Q: What is the target, and where does the design start?

A: The target is an anti-sigma factor antagonist from Cyanophyceae, or possibly one domain of it: MTLTLEHQVILFQPQGRIDLEGGIALSEQMAQVTPQNHQLWIIDLTQVDFMDSSGLVSLVTGLKSARQSGCRLVLCGVQPPVRLVLELTHLDSVFEIFSCYEDIL

The starting design is an 89-residue minibinder: SKELEKLLNELDKLADEYIEILYSKDISSEEKERRLEELKNKMKEIIDEIAEKFPEYADKIKEIIENPPEILAHWAVVVWAYLYYIFYN

In silico complex, binder last:
Amino acid sequence: MTLTLEHQVILFQPQGRIDLEGGIALSEQMAQVTPQNHQLWIIDLTQVDFMDSSGLVSLVTGLKSARQSGCRLVLCGVQPPVRLVLELTHLDSVFEIFSCYEDIL
Amino acid sequence: SKELEKLLNELDKLADEYIEILYSKDISSEEKERRLEELKNKMKEIIDEIAEKFPEYADKIKEIIENPPEILAHWAVVVWAYLYYIFYN
Repeated sequence: MTLTLEHQVILFQPQGRIDLEGGIALSEQMAQVTPQNHQLWIIDLTQVDFMDSSGLVSLVTGLKSARQSGCRLVLCGVQPPVRLVLELTHLDSVFEIFSCYEDIL
Repeated sequence: SKELEKLLNELDKLADEYIEILYSKDISSEEKERRLEELKNKMKEIIDEIAEKFPEYADKIKEIIENPPEILAHWAVVVWAYLYYIFYN
């Protein structure tokens, strides 16, 4: 019988606009987490209705931090405005994206 | 290839600096803009070399760079992120 290890799940739920200010805030929230190997980081974008280039960098920063620490980072709840930005930048092929939080777990 | 990996690592160092400056609360907007423009120009030189030497990436690089500034002002970091994580995946 396969043993299932429980992973620590870290959930980030930004709201509204991930512009320069929102990107800084999200990056600061991610920096507060003490990275531990095998953690699952979830950025739930369900409540995010805008993202520009300055804000997009926060997602890239999070991905880099997670990968460097042996953590997995996923996105979920990507709304149409944010999905367009990810598609135009081809970062939709870089991030692991789920429809909603419940589909990850 | 070893040459592509070297160029991507150089880009990675510049991207780290770019992000640090972009998100700093301690740098005036004018100084931030100046330093980011300088870093963007250095990153552009490396990105152009990658596109020239490794044509398989040139189309995607062009697609990213040709987005209007209103949509993608920080395109150099995005090009780095795309190339770095595609290469190492």

Every structure and binding outcome here is a computational prediction, not a measurement.

Q: How does the binder sit?

A: On helix 1, Tyr23 lies against target Leu20, Ile24 and Val57, while Asp12 and Asp16 form salt bridges with target Lys64. Helix 3 meets target His90, and the following loop reaches target Ser53, Ser54 and Leu88. Helix 4 covers target Val60, Leu91 and Val94.

Q: Each candidate alters the parent, the best design so far. What comes of Asn9 to Asp, Ala81 to Tyr, Tyr85 to Asn and Ile86 to Gly?

A: The candidate is predicted to bind worse. On helix 4, Tyr81 reaches more of the target, but Asn85 gives up packing on target Leu63 and Arg67, hydrogen-bonding to the latter instead. Positions 9 and 86 make no steady contact. The new ring may not compensate for the lost one.

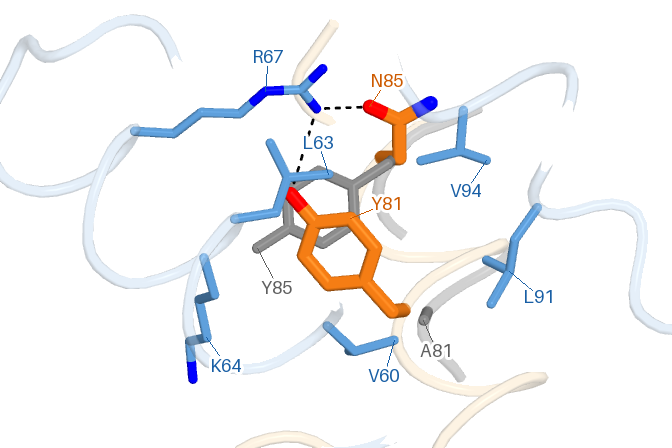
Ala81 to Tyr and Tyr85 to Asn near target Val60, Leu63 and Arg67, with old side chains gray, new ones orange and target residues blue. Here and below, any dashes link polar atoms that lie close in one sampled model; the description keeps to bonds found in a majority of the models.

Q: And His74 to Ala with Tyr85 to Asn?

A: This pair is predicted to destabilize the complex greatly. In the loop, Ala74 keeps the backbone hydrogen bond to target Ser53 but loses histidine's packing and hydrogen bond with target Ser54. Asn85 again leaves target Leu63. Either loss could matter.

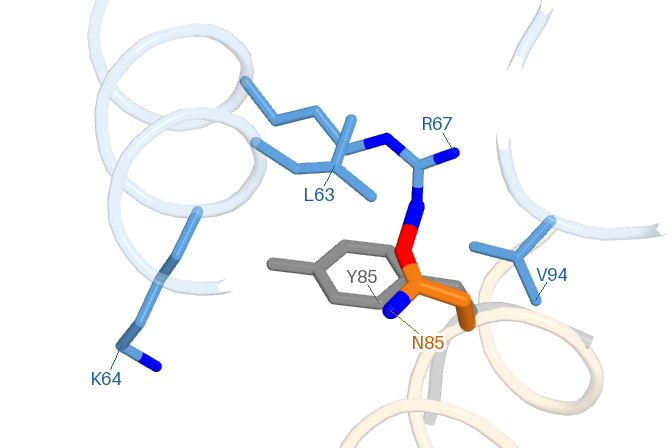
Tyr85 to Asn beside target Leu63, Arg67 and Val94.

Q: What about Asn67 to Tyr, in the loop?

A: Predicted binding is about unchanged, so the parent stays. Tyr67 retains the hydrogen bond to target Leu88's backbone and adds packing there, while binder His74 loses its backbone bond to target Ser53. These may cancel.

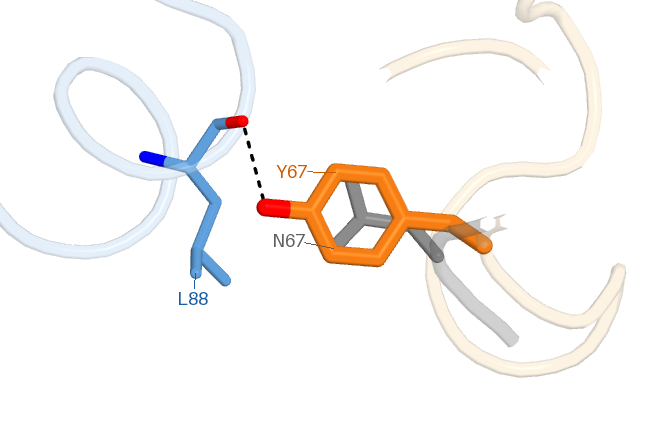
Asn67 to Tyr beside target Leu88.

Q: Ile71 to Ala, in the same loop?

A: It is expected to bind about as well as the parent, which is kept. Alanine is too short to pack on target Leu88, but binder Pro68 takes up that contact, perhaps compensating.

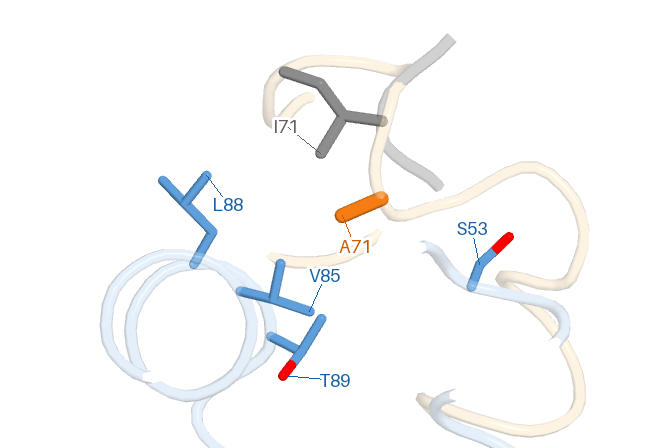
Ile71 to Ala near target Ser53, Val85 and Leu88.

Q: How do Tyr82 to Ala and Tyr85 to Asp fare?

A: A much weaker binder is expected. Helix 4 loses the ring against target His90 and the ring against target Leu63, Arg67 and Val94. Asp85 only grazes Arg67 despite their opposite charges, suggesting that charge is a poor substitute for packing here.

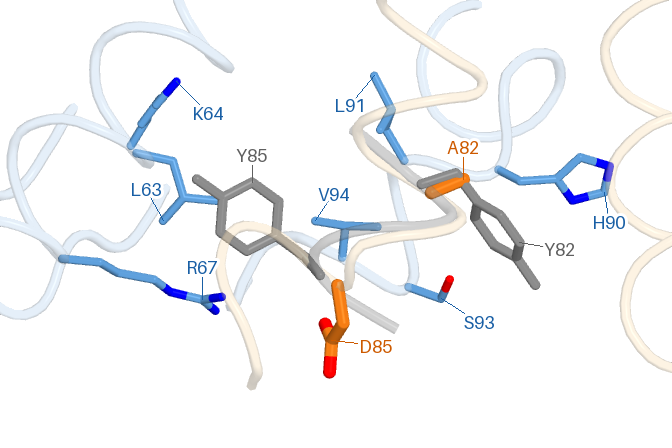
Tyr82 to Ala and Tyr85 to Asp near target Arg67, His90 and Val94.

Q: Glu20 to Lys, Ser28 to Asp, Trp80 to Leu and Ala81 to Tyr?

A: Predicted binding is far worse. Positions 20 and 28 stay off the interface. Leu80 loses tryptophan's hold on target Val60 and Lys64, Tyr81 only brushes Val60, and binder Tyr85 loses packing too. Helix 4 probably seats less well.

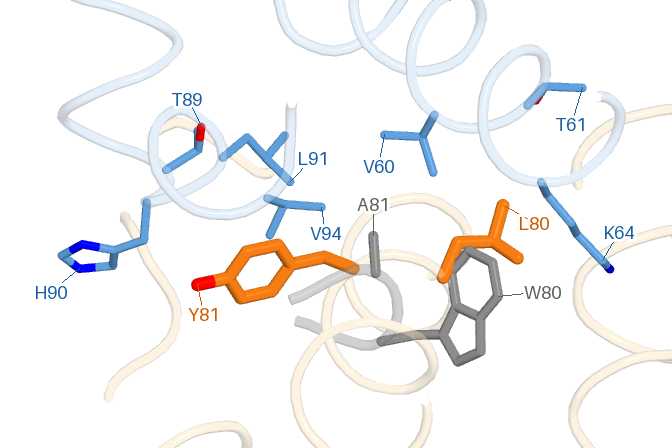
Trp80 to Leu and Ala81 to Tyr near target Val60 and Lys64.

Q: What of Ile64 to Val, Ala81 to Gly, Ile86 to Leu and Asn89 to Leu?

A: Together they are predicted to destabilize the complex. The smaller Val64, on helix 3, and Gly81 hardly reach target His90 and Val60, respectively. Leu86 makes no steady contact, and terminal Leu89 trades a hydrogen bond with target Arg67 for packing. Looser packing is a plausible cause.

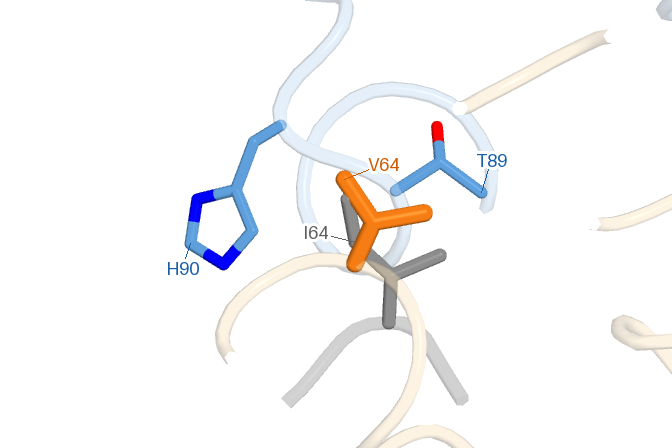
Ile64 to Val beside target Thr89 and His90.

Q: Ile19 to Trp, Asn67 to Leu, Ile71 to Asn and Ala81 to Met?

A: This candidate is expected to be a far weaker binder. Trp19 adds target Thr61 and Met81 adds target Leu63 and Leu91, but loop positions 67 and 71 largely let go of target Leu88. Added bulk may strain the fit, though no swap is isolated.

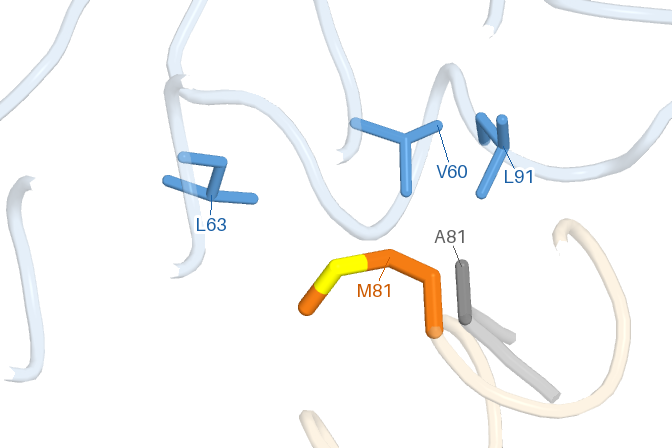
Ala81 to Met among target Val60, Leu63 and Leu91.

Q: What does Tyr23 to Phe do on helix 1?

A: It is predicted to stabilize the complex, and this becomes the parent. The ring still packs on target Leu20, Gly23, Ile24, Val57 and Ser58, without the hydrogen bonds to the target backbone at Ser54 and Ser58. Binder Ile19 shifts from target Val57 to Thr61. In this largely nonpolar pocket, burying a hydroxyl may cost more than its bonds repay.

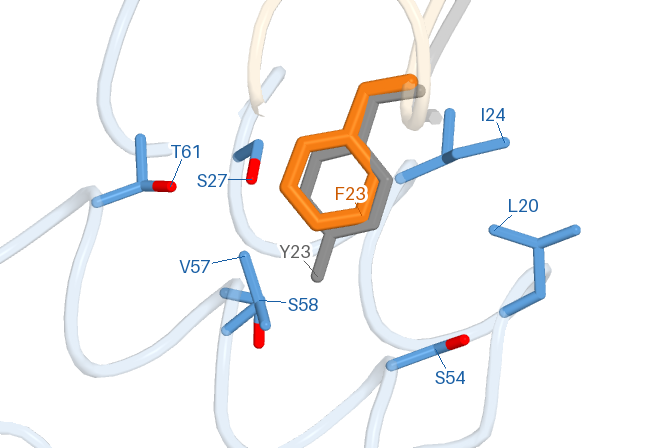
Tyr23 to Phe among target Leu20, Ile24, Val57 and Ser58.

Q: Lys25 to Met with Tyr85 to His?

A: The pair is predicted to bind worse. Just after helix 1, Met25 exchanges a salt bridge with target Glu28 for packing on target Ile24. His85 keeps target Val94 and hydrogen-bonds to target Ser93's backbone, but leaves Leu63 and Arg67. The lost salt bridge may contribute.

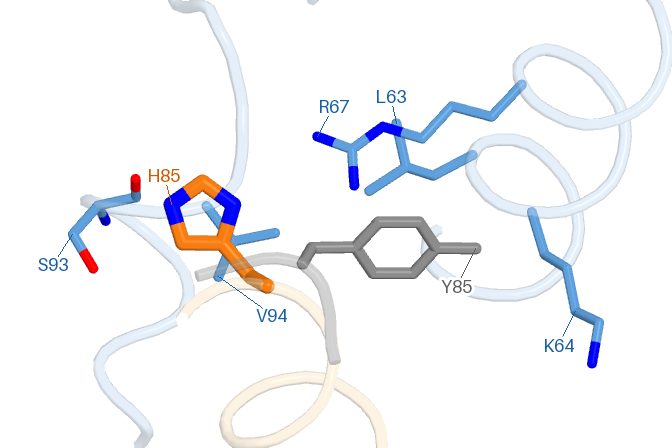
Tyr85 to His near target Arg67, Ser93 and Val94.

Q: Ile64 to Phe with Ala73 to His?

A: A weaker binder is expected. Phe64 packs on target His90 as well as Thr89, and loop residue His73 makes a backbone hydrogen bond to target Ser53. However, binder Asn67 comes away from target Leu88, so the larger side chains may displace the loop.

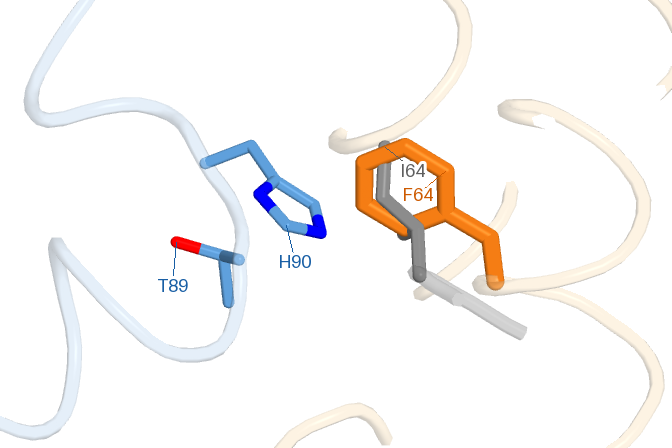
Ile64 to Phe beside target Thr89 and His90.

Q: Leu72 to His with Ala81 to Ser?

A: These are predicted to destabilize the complex severely. The loop's slight touch on target Ser53 at position 72 disappears, Ser81 loses target Val60, and the binder shifts its pose. A polar side chain may sit poorly against that valine.

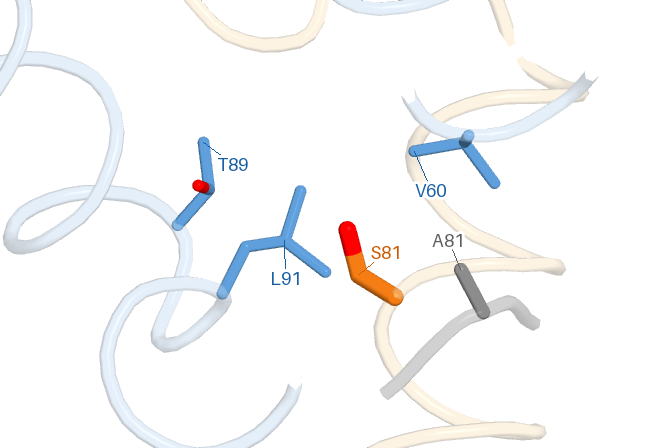
Ala81 to Ser near target Val60, Thr89 and Leu91.

Q: Asp16 to Gln, Glu63 to Gln, Glu70 to Ile and Ala81 to His?

A: Predicted binding is much worse, and no reliable arrangement emerges, so the new contacts are unknown. In the parent, Asp16 pairs with target Lys64, Glu63 hydrogen-bonds to target His90, Glu70 skims target Asp52 and Ser53, and Ala81 meets target Val60. Lost charge and crowding are both possible causes.

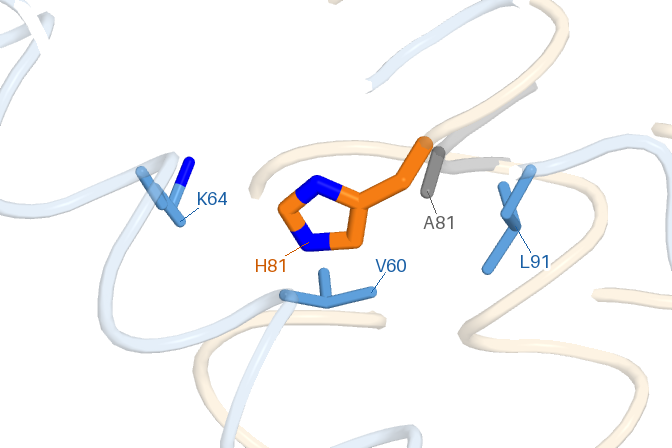
Ala81 to His, laid onto the parent's pose, near target Val60, Lys64 and Leu91.

Q: What about Tyr84 to Glu, on helix 4?

A: It is expected to make a much weaker binder. Tyr84 has no steady target contact, and Glu84 only grazes target Arg67. Neighboring Tyr85 and Ile86 lose target Leu63 and Val94, respectively. The contacts hardly explain so large an effect; the ring may support the helix's placement.

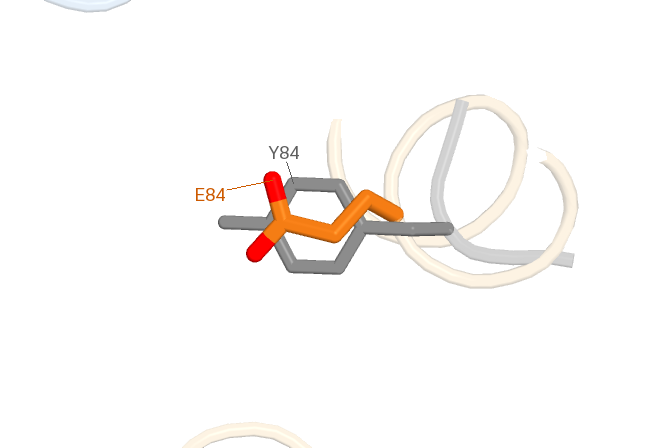
Tyr84 to Glu, with no target residue close enough to be drawn.

Q: Ile71 to Leu with Val78 to Ile?

A: This candidate is predicted to bind better and becomes the parent. Leu71 extends the loop's packing from target Leu88 to Val85, though its backbone bond to target Ser53 drops out here. On helix 4, Ile78 keeps target Thr89 and Leu91 with an extra carbon. Either swap may fill this hydrophobic patch more snugly.

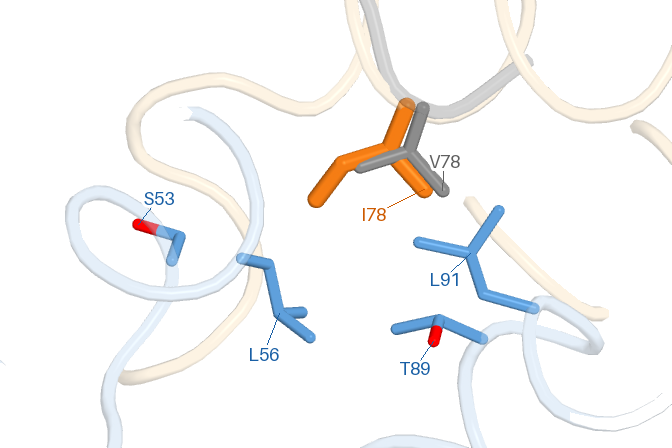
Val78 to Ile near target Leu56, Thr89 and Leu91.

Q: Trp80 to Tyr, Tyr82 to Trp, Tyr85 to His and Ile86 to Glu?

A: A stronger binder is expected, and all four helix 4 swaps are carried forward. Tyr80 moves from target Val60 to Lys64, packing and hydrogen-bonding there. Trp82 moves from target His90 to Val94, which Glu86 leaves. His85 again bonds to target Ser93's backbone, while binder Val77 and Tyr84 pick up target Val60 and Arg67. Since His85 also appears in a weaker candidate, the gain may depend on the combination.

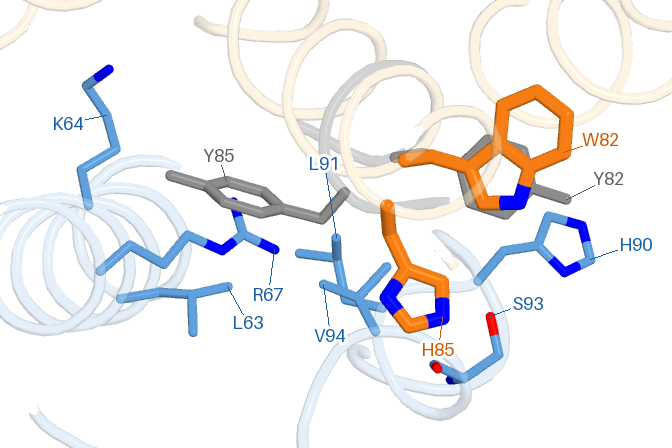
Tyr82 to Trp and Tyr85 to His near target His90, Ser93 and Val94.

Q: Phe23 to Tyr, Leu71 to Ser, His74 to Gly and His85 to Tyr?

A: The set is predicted to destabilize the complex sharply. Tyr23 hydrogen-bonds to target Ser27 and Ser58 but leaves Leu20 and Val57. Ser71 and Gly74 give up the loop's hold on target Ser53, Ser54, Val85 and Leu88, and Tyr85 lacks the bond to target Ser93. These losses probably add up.

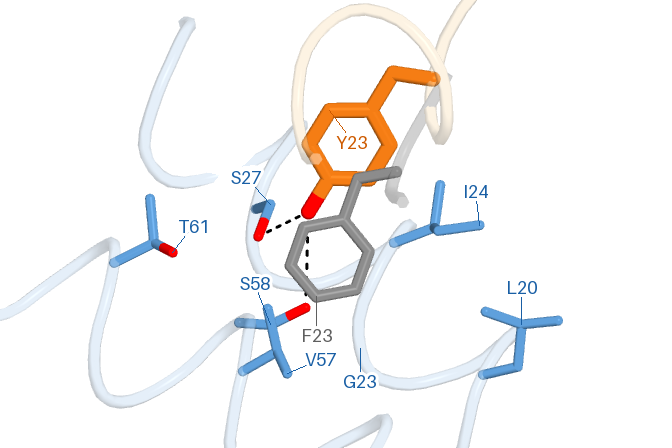
Phe23 to Tyr among target Leu20, Ile24, Ser27 and Ser58.

Q: Asp16 to Asn, Ile64 to Leu, His74 to Asp and Tyr80 to Phe?

A: The candidate is predicted to bind far worse, with no trustworthy pose to inspect. Asn16 lacks the charge and Phe80 the hydroxyl that engage target Lys64. Asp74 removes the ring against target Ser53, Ser54 and Val57, and Leu64 reshapes the side chain facing target His90. Their separate effects are unknown.

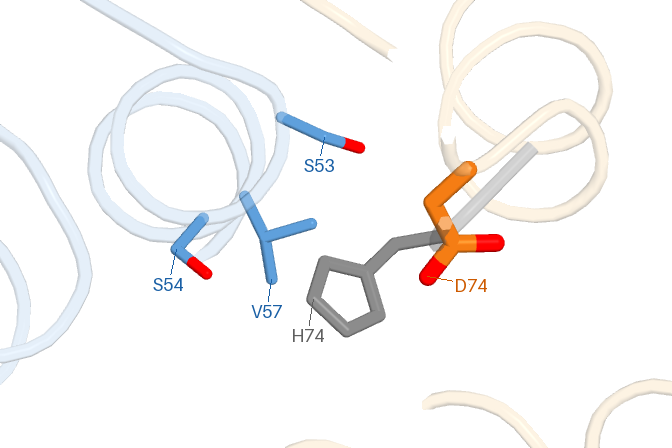
His74 to Asp, laid onto the parent's pose, near target Ser53, Ser54 and Val57.

Q: Which design is best overall?

A: The one carrying Phe23, Leu71, Ile78, Tyr80, Trp82, His85 and Glu86. It has a confidently modelled interface and is predicted to bind far better than the start: SKELEKLLNELDKLADEYIEILFSKDISSEEKERRLEELKNKMKEIIDEIAEKFPEYADKIKEIIENPPELLAHWAVIVYAWLYHEFYN

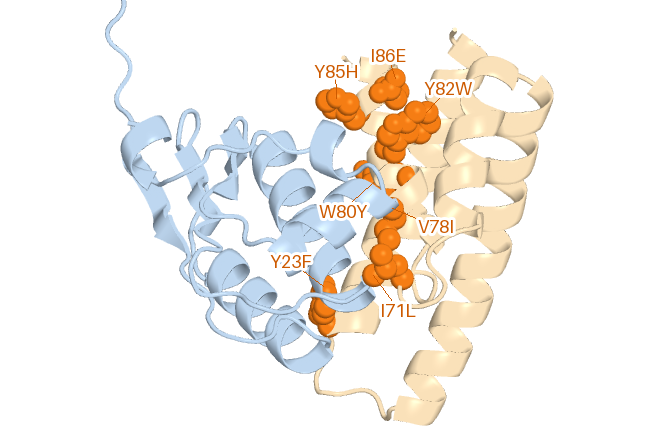
The final complex, with the target pale blue, the binder pale orange and side chains that differ from the start as orange spheres.

Q: What does this target want from a binder?

A: The predictions favor a nonpolar ring at 23, against target Leu20, Ile24 and Val57, and aliphatic side chains at 71 and 78, against target Leu88 and Leu91. Helix 4 does best with rings at 80, 82, 84 and 85 around a small Ala81. The favored polar contacts are Asp12, Asp16 and Tyr80 with target Lys64, Lys25 with target Glu28, and His74 with target Ser54.

The predictions argue against a hydroxyl at 23 and glutamate at 84. Replacing Ala81 or His74, neutralizing Asp16, or putting Asn or Asp at 85 also looks unfavorable, though that evidence comes only from combined swaps.